# Nanobody against a DUF2621 family protein: what each change does at the interface

The target is a DUF2621 family protein from an Omnitrophica bacterium, and the sequence may be just one domain of it. The binder is a nanobody, numbered straight along the chain rather than by an antibody scheme. Every structure and every binding outcome below is computed; nothing has been measured at the bench.

Target: MTDPDRIPMKWEEETERKFNIVLEQIPALIRGVAETLVSKKAVRIVREDNRQLVEEKDMVAAFFSETPAGFRKDMIRSLEELGVDYKAYGFNAD

Starting nanobody: QVQLVESGGGLVQPGGSLRLSCAASGIILRGKSVGWYRQAPGKQRELVARSIADSYTKYADSVKGRFTISRDNDKSTVYLQMNSLKPEDTAVYYCNIRTLWPSYFGGGDSWGQGTQVTVSS

Structure prediction before any mutation:
Amino acid sequence: MTDPDRIPMKWEEETERKFNIVLEQIPALIRGVAETLVSKKAVRIVREDNRQLVEEKDMVAAFFSETPAGFRKDMIRSLEELGVDYKAYGFNAD
Amino acid sequence: QVQLVESGGGLVQPGGSLRLSCAASGIILRGKSVGWYRQAPGKQRELVARSIADSYTKYADSVKGRFTISRDNDKSTVYLQMNSLKPEDTAVYYCNIRTLWPSYFGGGDSWGQGTQVTVSS
């Protein structure tokens, strides 16, 4: 029996590049926890939707879900600088 | 305290080149978004180039292929190489450093005083 959580999930190339750029902007002390929480959430979204590729919409949903309230503004600014249209995916800056 | 000091501006003929530098003190550049803006007389300040990460840059359409932003994180310095200069590039050029995470630890935008670039025959 294959454990889906043990098989690496593919990421769209540009989405993974943007994900890594945002991670570089996160302070090193909390970067590893942030990477784990957001990537696991993005993968779970894709698997629950019976898909096999993490796209920009999934990364955005994961960031909004896993980012603590105190960092929400920082996360949104990172996405905006990268040209990520989170509003098109149903998320708001407020 | 964060201080940004631009240098390298001056008078140059059309087709010439200039290299702007922005020396940053009181801040670590790694992880920060850095950029160059310009303001011509009677116009609003506009983005010229931004380095969001070491390998991720954005340029205004009017300067693509002619200008190159770069940074040296170890020297806390941001550069703008300007080639094939045109009279319409005449402006005061400002350095900007933006801290994106976490803004409540002293994040936000820092600006330099500007350096004049004049392109005239």

## The site and the starting contacts

The site is mostly helical. It includes a greasy patch around the target's Ile21 and Leu82, a charged stretch with Arg77 and Glu81, and a groove lined by Gln25, Pro27, Phe71 and Asp74. In the starting model, binder Ser33 (CDR1) and Lys58 (CDR2) hydrogen-bond to target Glu81, while binder Arg50 and Arg98 form salt bridges with it. Binder Ile52 and Tyr56 cover the greasy patch, and CDR3 fills the groove, led by Trp101.

## The CDR3 tip: Trp101, Phe105 and Leu100

Grafting Trp101 to Lys onto the starting design, the first running best, is predicted to loosen its grip on the target badly. Trp101 lies against target Gln25, Ile26, Pro27, Phe71, Asp74 and Met75 and hydrogen-bonds to Ser78. With Lys, the model no longer settles on a binding position. Probably a charged chain can't replace a broad aromatic one in this groove. The starting design stays.

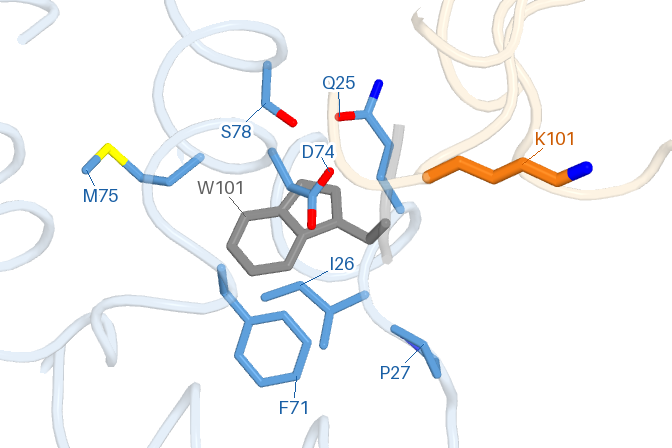
Close-up of Trp101 to Lys, laid onto the earlier design's pose, with the old side chain in gray, the new one in orange and target residues Gln25, Ile26, Pro27, Phe71, Asp74, Met75 and Ser78 in blue. In every panel, a dashed line is a polar contact in that particular model; only those that persist from model to model count as bonds in the text.

Comment attached to Phe105 to Tyr: it seems to help binding, by prediction. This becomes the running best. Neither side chain has a steady contact with the target, so the swap doesn't explain itself. What shifts is nearby: binder Trp101 now touches target Thr67, and its backbone hydrogen-bonds to target Asp74.

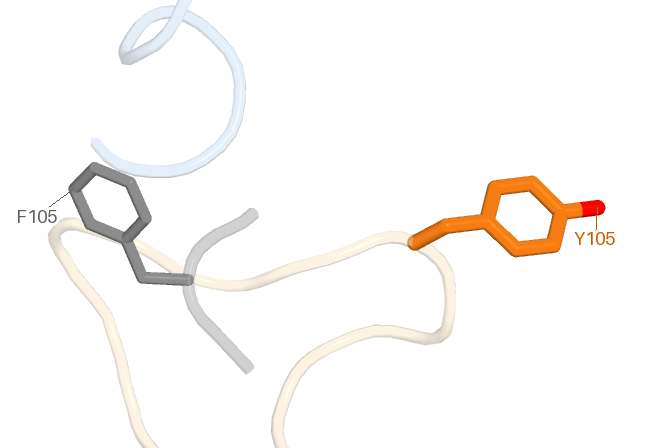
Close-up of Phe105 to Tyr, with the old binder laid onto the new pose and no target residue close enough to be drawn.

Predicted affinity for the Leu100 to Ile variant goes down. Leu100 rests on target Arg77; Ile100 reaches Gln25, Arg77 and Ser78. That looks like a gain, but binder Arg98 gives up its packing on Arg77, and Trp101 loses Val22 and Thr67. Both side chains are greasy and equal in size, so the losses next door are the likelier cause. Leu100 stays.

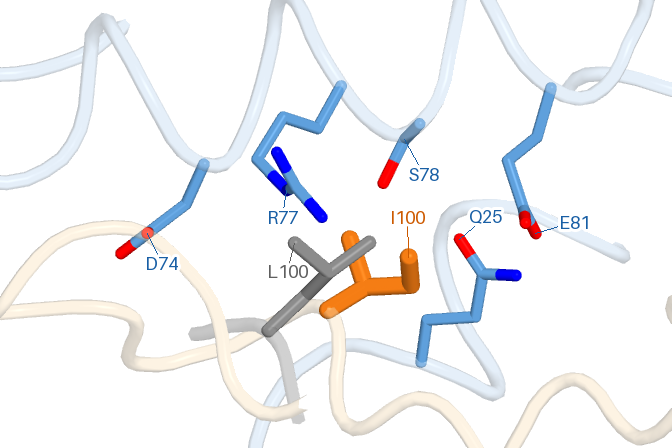
Close-up of Leu100 to Ile, with target residues Gln25, Asp74, Arg77, Ser78 and Glu81.

## The greasy patch and its CDR3 neighbors

Grafting Tyr56 to Asn onto the running best should loosen its grip on the target, according to the model. Tyr56 covers target Arg17, Ile21 and Leu82, while Asn56 keeps only Ile21. Binder Lys58 also loses its hydrogen bond to the backbone of Glu81. A small polar side chain is probably a poor match for a greasy patch. The running best keeps Tyr56.

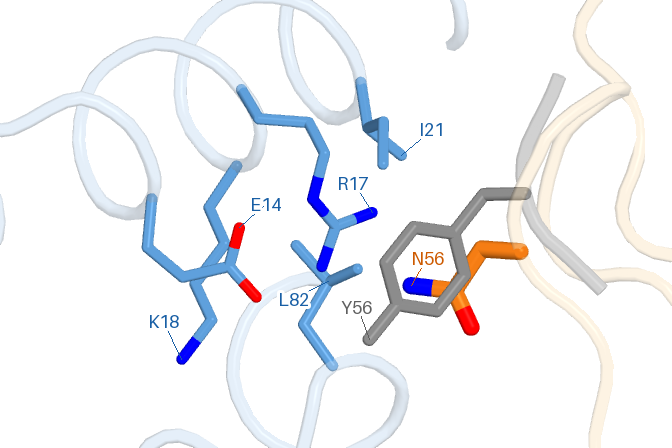
Close-up of Tyr56 to Asn, with target residues Glu14, Arg17, Lys18, Ile21 and Leu82.

Comment attached to Leu100 to Val with Pro102 to His: the pair seems to hurt binding in the prediction. Val100 trades target Arg77 for Gln25, and position 102 trades packing on Phe71 for a backbone hydrogen bond to Asp74. Trp101 makes a new backbone bond with Gln25 but loses its own to Asp74, and the Lys58 bond to Glu81 goes too. The contacts are mixed, and the two changes can't be separated here. Neither is kept.

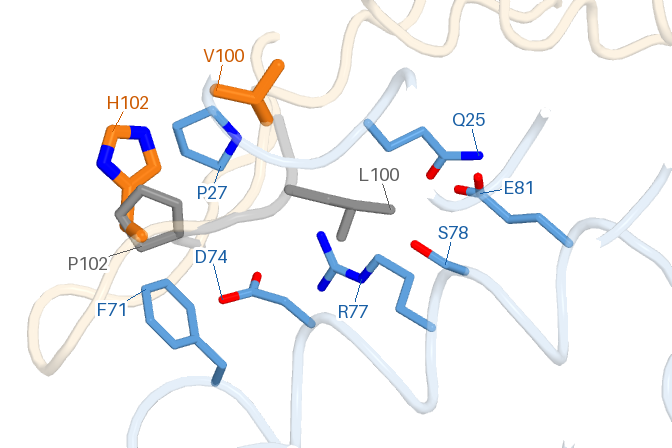
Close-up of Leu100 to Val and Pro102 to His, with target residues Gln25, Pro27, Phe71, Asp74, Arg77, Ser78 and Glu81.

## Around Glu81

Predicted affinity for the Ser33 to Pro, Ile52 to Lys variant goes down sharply. Ser33 hydrogen-bonds to target Glu81, and Ile52 packs on Glu81 and Leu82. The double mutant gives no dependable pose, so its new contacts can't be read. Pro has no hydroxyl to replace the one on Ser, which may be part of the problem. The running best is unchanged.

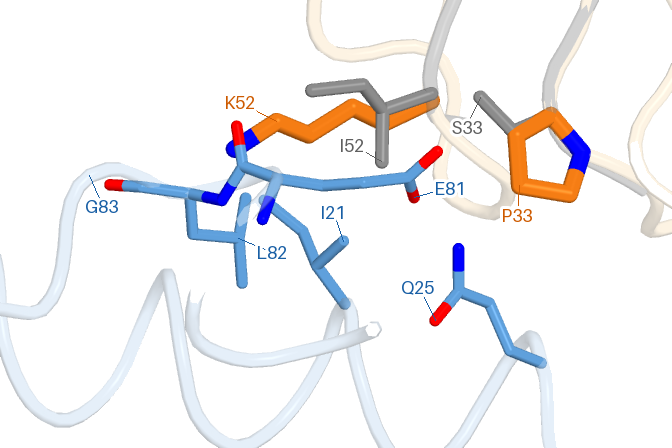
Close-up of Ile52 to Lys and Ser33 to Pro, laid onto the earlier design's pose, with target residues Ile21, Gln25, Glu81, Leu82 and Gly83.

Grafting Ile28 to Thr and Ser55 to Thr onto the running best is expected to loosen its grip on the target. Ile28 has no steady contact before or after, and Ser55 only grazes target Arg17, a touch that Thr55 loses. The visible costs are elsewhere: Ile52 leaves Leu82, Tyr56 leaves Arg17, and Lys58 drops its bond to Glu81. CDR3 picks up some packing, evidently not enough. Both changes are dropped.

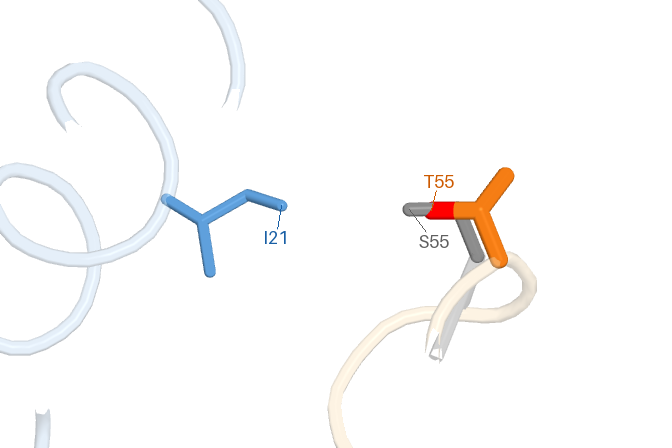
Close-up of Ser55 to Thr, with the old binder laid onto the new pose and target residue Ile21.

Comment attached to Arg50 to Ser with Arg98 to Phe: this seems to hurt binding a great deal, as modelled. Both arginines form salt bridges with target Glu81, though Arg98 also sits near the like-charged Arg77. Without them the model finds no reliable pose. The likely reason is charge, since both positive partners of Glu81 vanish at once. The arginines stay.

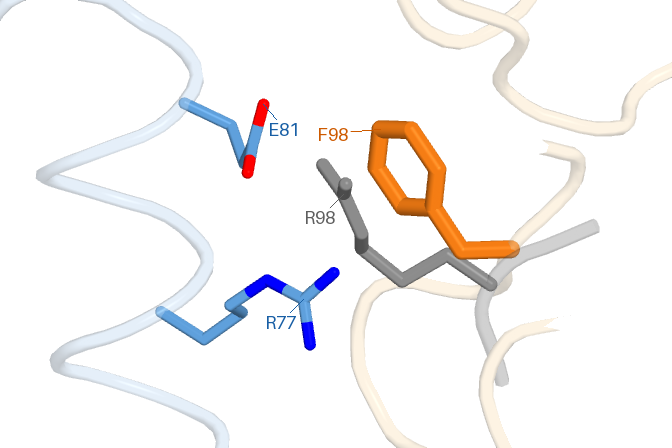
Close-up of Arg98 to Phe, with target residues Arg77 and Glu81.

## Position 56 with the CDR3 loop

Predicted affinity for the Tyr56 to Trp, Ser103 to Lys variant goes down by a wide margin. Trp56 actually touches more of the target, adding Glu14 and Lys18 to Ile21 and Leu82 while losing Arg17. Lys103 swaps the Ser103 hydrogen bonds to Asp74 for one to the backbone of Gly70. Both new side chains are bulkier, which may disturb the fit, and Lys58 loses its Glu81 bond again. Tyr56 and Ser103 remain.

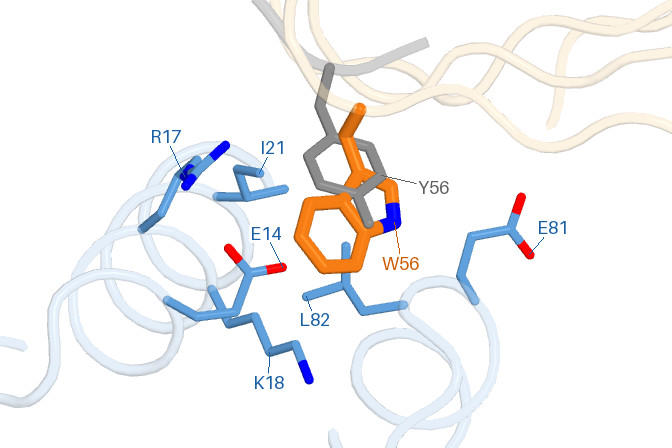
Close-up of Tyr56 to Trp, with target residues Glu14, Arg17, Lys18, Ile21, Glu81 and Leu82.

Grafting Tyr56 to Phe and Pro102 to His onto the running best improves its grip on the target strongly, by prediction. This pair is the new running best. Phe56 stays on target Ile21 and Leu82, His102 moves onto Pro27, and binder Tyr104 gains a hydrogen bond to the backbone of Gly70. Ser103 loses its bonds to Asp74, so not everything improves. A purely greasy ring plausibly suits the Ile21 and Leu82 patch, but the credit can't be divided between the two changes.

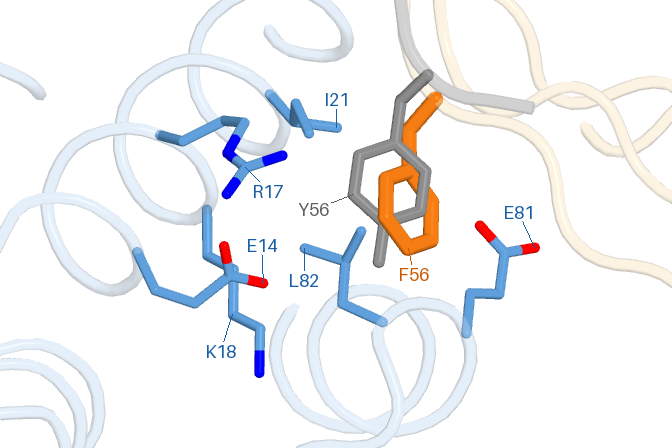
Close-up of Tyr56 to Phe, with target residues Glu14, Arg17, Lys18, Ile21, Glu81 and Leu82.

## From CDR1 to the far end of CDR3

Comment attached to Gly31 to Leu with Leu100 to Pro: together they seem to hurt binding severely, in the model. Position 31 only brushes the target either way. Pro100 gives up target Asp74 and Arg77 for Gln25, and the Lys58 bond to Glu81 disappears. Those losses fit the direction, but they don't show which change does the harm. Neither is carried forward.

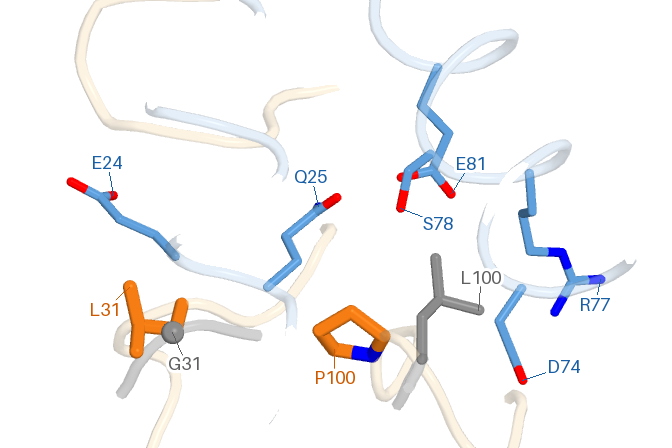
Close-up of Leu100 to Pro and Gly31 to Leu, with target residues Glu24, Gln25, Asp74, Arg77, Ser78 and Glu81.

Predicted affinity for the Tyr104 to Phe, Gly106 to Asp variant goes down. Phe104 still packs on target Gly70 and Phe71 but loses the hydrogen bond to the backbone of Gly70, having no hydroxyl. Asp106 brings a negative charge into the neighborhood of target Asp74, and binder Gly107 loses its backbone bond to that residue. Either could contribute. Tyr104 and Gly106 stay.

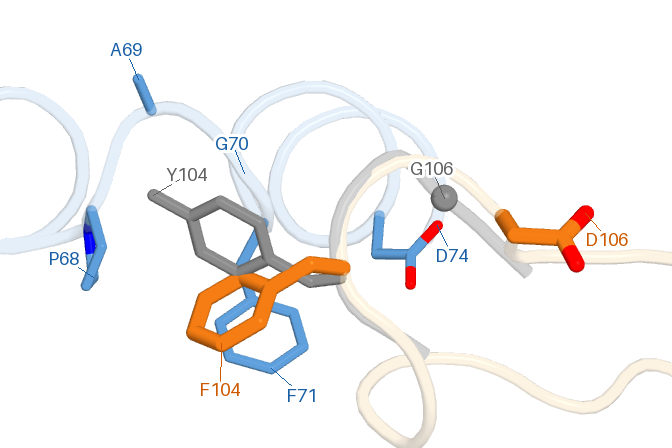
Close-up of Tyr104 to Phe and Gly106 to Asp, with target residues Pro68, Ala69, Gly70, Phe71 and Asp74.

Grafting Ala53 to Ser and Leu100 to Val onto the running best is predicted to improve its grip on the target. The pair is carried forward. Ser53 moves from target Glu24 to Ile21. Val100 packs on Gln25, Arg77 and Ser78, with a backbone hydrogen bond to Arg77, and Arg98 no longer crowds that like-charged residue. Val100 came out behind in an earlier pairing on a different background, so its effect seems to depend on its surroundings.

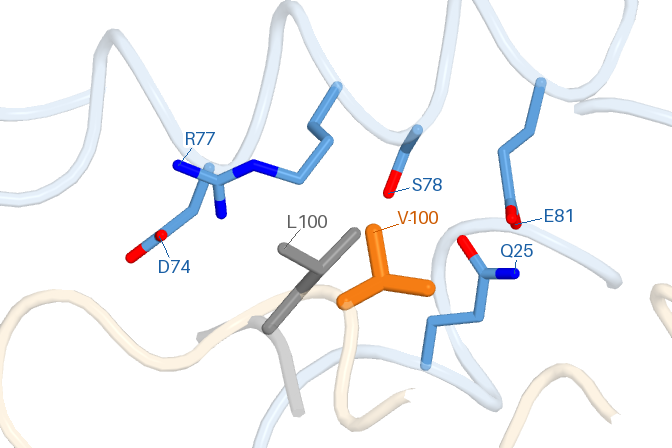
Close-up of Leu100 to Val, with target residues Gln25, Asp74, Arg77, Ser78 and Glu81.

## Gly31 and the CDR2 side chains

Comment attached to Gly31 to Pro: it seems to hurt binding heavily, by prediction. Position 31 grazes target Glu24 and Gln25 both before and after, so the contacts don't explain the drop. Gly31 is kept.

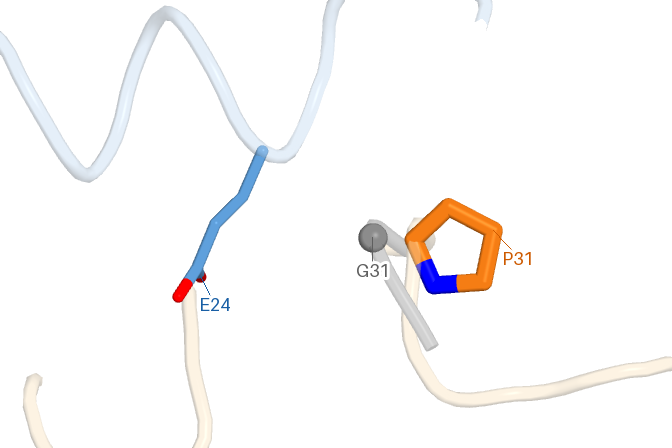
Close-up of Gly31 to Pro, with target residue Glu24.

Predicted affinity for the Ile52 to His, Phe56 to Glu variant goes down drastically. Ile52 packs on target Glu81, and Phe56 covers Arg17, Ile21 and Leu82. The mutant has no trustworthy pose. A charged Glu is probably unwelcome against Ile21 and Leu82, despite Arg17 nearby. Both original side chains stay.

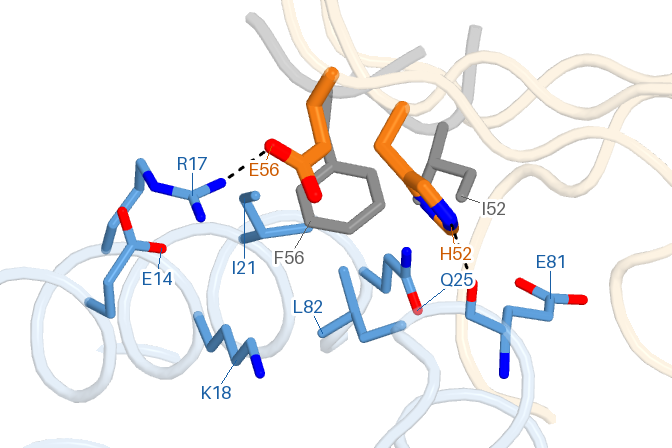
Close-up of Phe56 to Glu and Ile52 to His, with target residues Glu14, Arg17, Lys18, Ile21, Gln25, Glu81 and Leu82.

Grafting Ile52 to Pro and Phe56 to Gly onto the running best loosens its grip on the target dramatically, the model suggests. Gly56 has no side chain to cover the patch, and the whole binder shifts. Pro52 finds Leu82 and a backbone bond to Gln25, but the bonds from Ser55 to Arg17, Lys58 to Glu81 and Val100 to Arg77 are all lost. The running best stands.

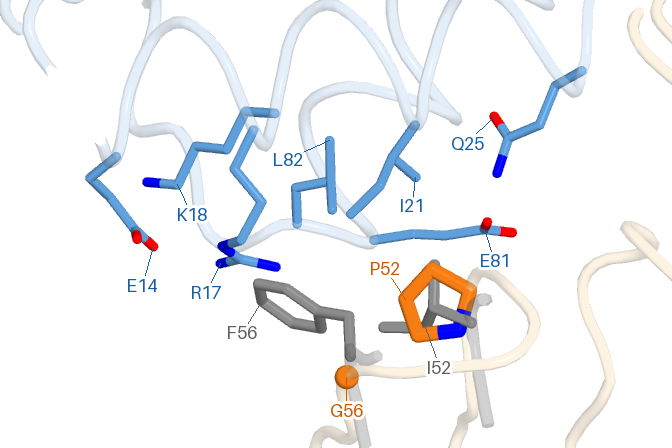
Close-up of Ile52 to Pro and Phe56 to Gly, with target residues Glu14, Arg17, Lys18, Ile21, Gln25, Glu81 and Leu82.

## Groove, patch and Glu81 once more

Comment attached to Val100 to Tyr with Trp101 to Arg: the combination seems to hurt binding badly, on prediction. Val100 sits on target Gln25, Arg77 and Ser78, and Trp101 fills the groove beside them. The mutant yields no pose worth reading. As with Lys101, a positive chain probably can't stand in for the aromatic one, though Tyr100 may share the blame. Val100 and Trp101 remain.

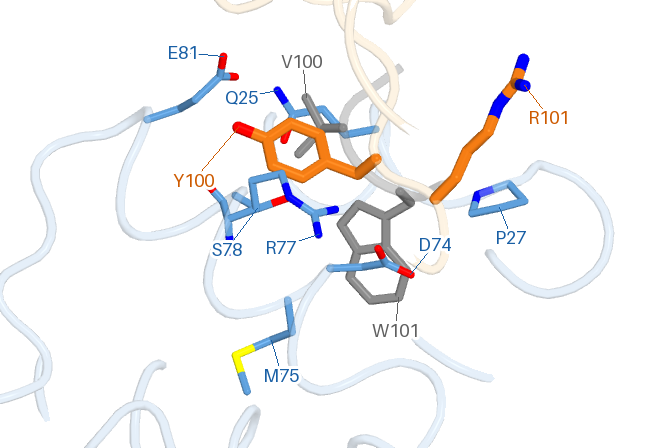
Close-up of Val100 to Tyr and Trp101 to Arg, laid onto the earlier design's pose, with target residues Gln25, Pro27, Asp74, Met75, Arg77, Ser78 and Glu81.

Predicted affinity for the Gly31 to Thr, Ser53 to Tyr variant goes down steeply. Tyr53 still packs on target Ile21, and Thr31 still grazes Glu24. However, the bonds from Ser55 to Arg17, Lys58 to Glu81 and Val100 to Arg77 break, and Arg98 is back beside like-charged Arg77. Tyr is much larger than Ser, so crowding is possible. Neither change is kept.

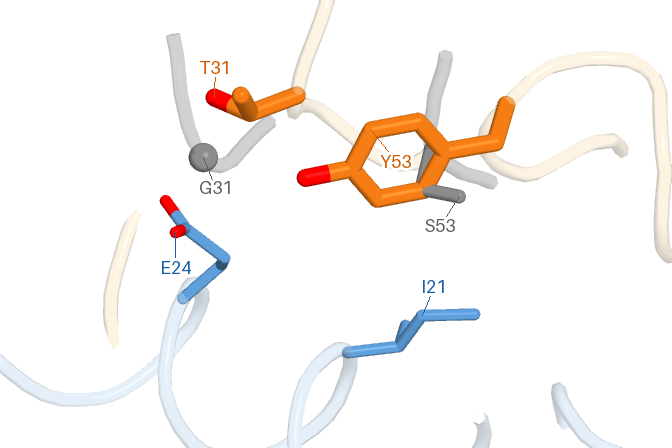
Close-up of Ser53 to Tyr and Gly31 to Thr, with target residues Ile21 and Glu24.

Grafting Ser33 to Asp onto the running best is modelled to loosen its grip on the target profoundly. Ser33 hydrogen-bonds to target Glu81; Asp33 would put a second negative charge there, and repulsion is the likely reason that no firm pose emerges. Ser33 stays.

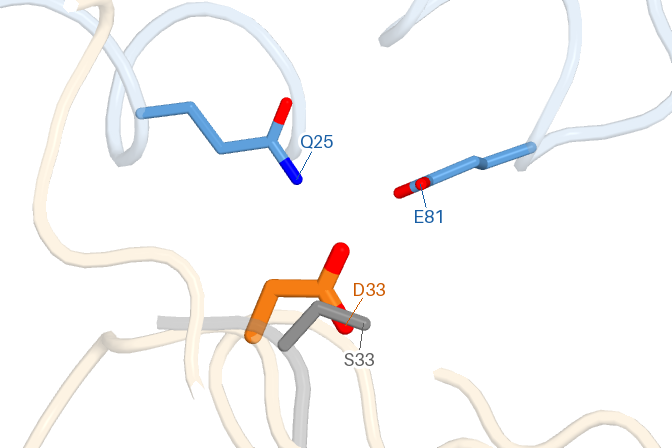
Close-up of Ser33 to Asp, with target residues Gln25 and Glu81.

The overall best is therefore the design with Ser53, Phe56, Val100, His102 and Tyr105, predicted to bind far better than the start.

Final nanobody: QVQLVESGGGLVQPGGSLRLSCAASGIILRGKSVGWYRQAPGKQRELVARSISDSFTKYADSVKGRFTISRDNDKSTVYLQMNSLKPEDTAVYYCNIRTVWHSYYGGGDSWGQGTQVTVSS

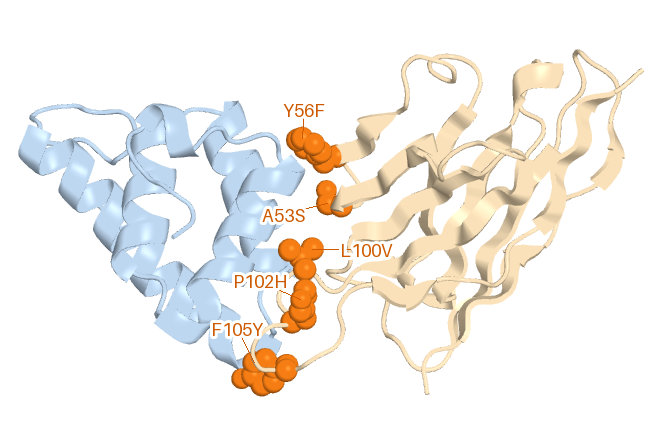
The whole final complex, with the target in pale blue, the binder in pale orange and the side chains that differ from the start as orange spheres.

## What this target wants from a binder

The predictions favor a large aromatic side chain at 101 to fill the groove between Gln25 and Met75; Lys alone fails there, and Arg fails in a pair. At 56 they favor a ring of moderate size over Ile21 and Leu82. Phe sits in the best design, while Asn alone loses ground, and Trp, Glu and Gly all do so alongside other changes.

Glu81 calls for hydrogen-bonding or positive partners, not acids. Ser33 is the clearest case, since Asp alone is ruinous there. Arg50 and Arg98 look important too, but were only removed together. Ile52 is worth keeping, with the caveat that Lys, His and Pro were each tried in company.

At 100, a compact greasy side chain is favored: Val in the final setting, Leu before it, with Ile weaker. Pro and Tyr fell only in pairs. Small Ser53 and His102 also belong to the best design, though neither was tested alone, and His102 came out on both sides depending on its partners. Tyr105 helps by itself for reasons the contacts leave open. Gly31 is best left alone: Pro alone is costly, and Leu and Thr both appear in losing pairs. Near Asp74, Ser103 and Tyr104 are sensible to keep, and extra negative charge is a risk.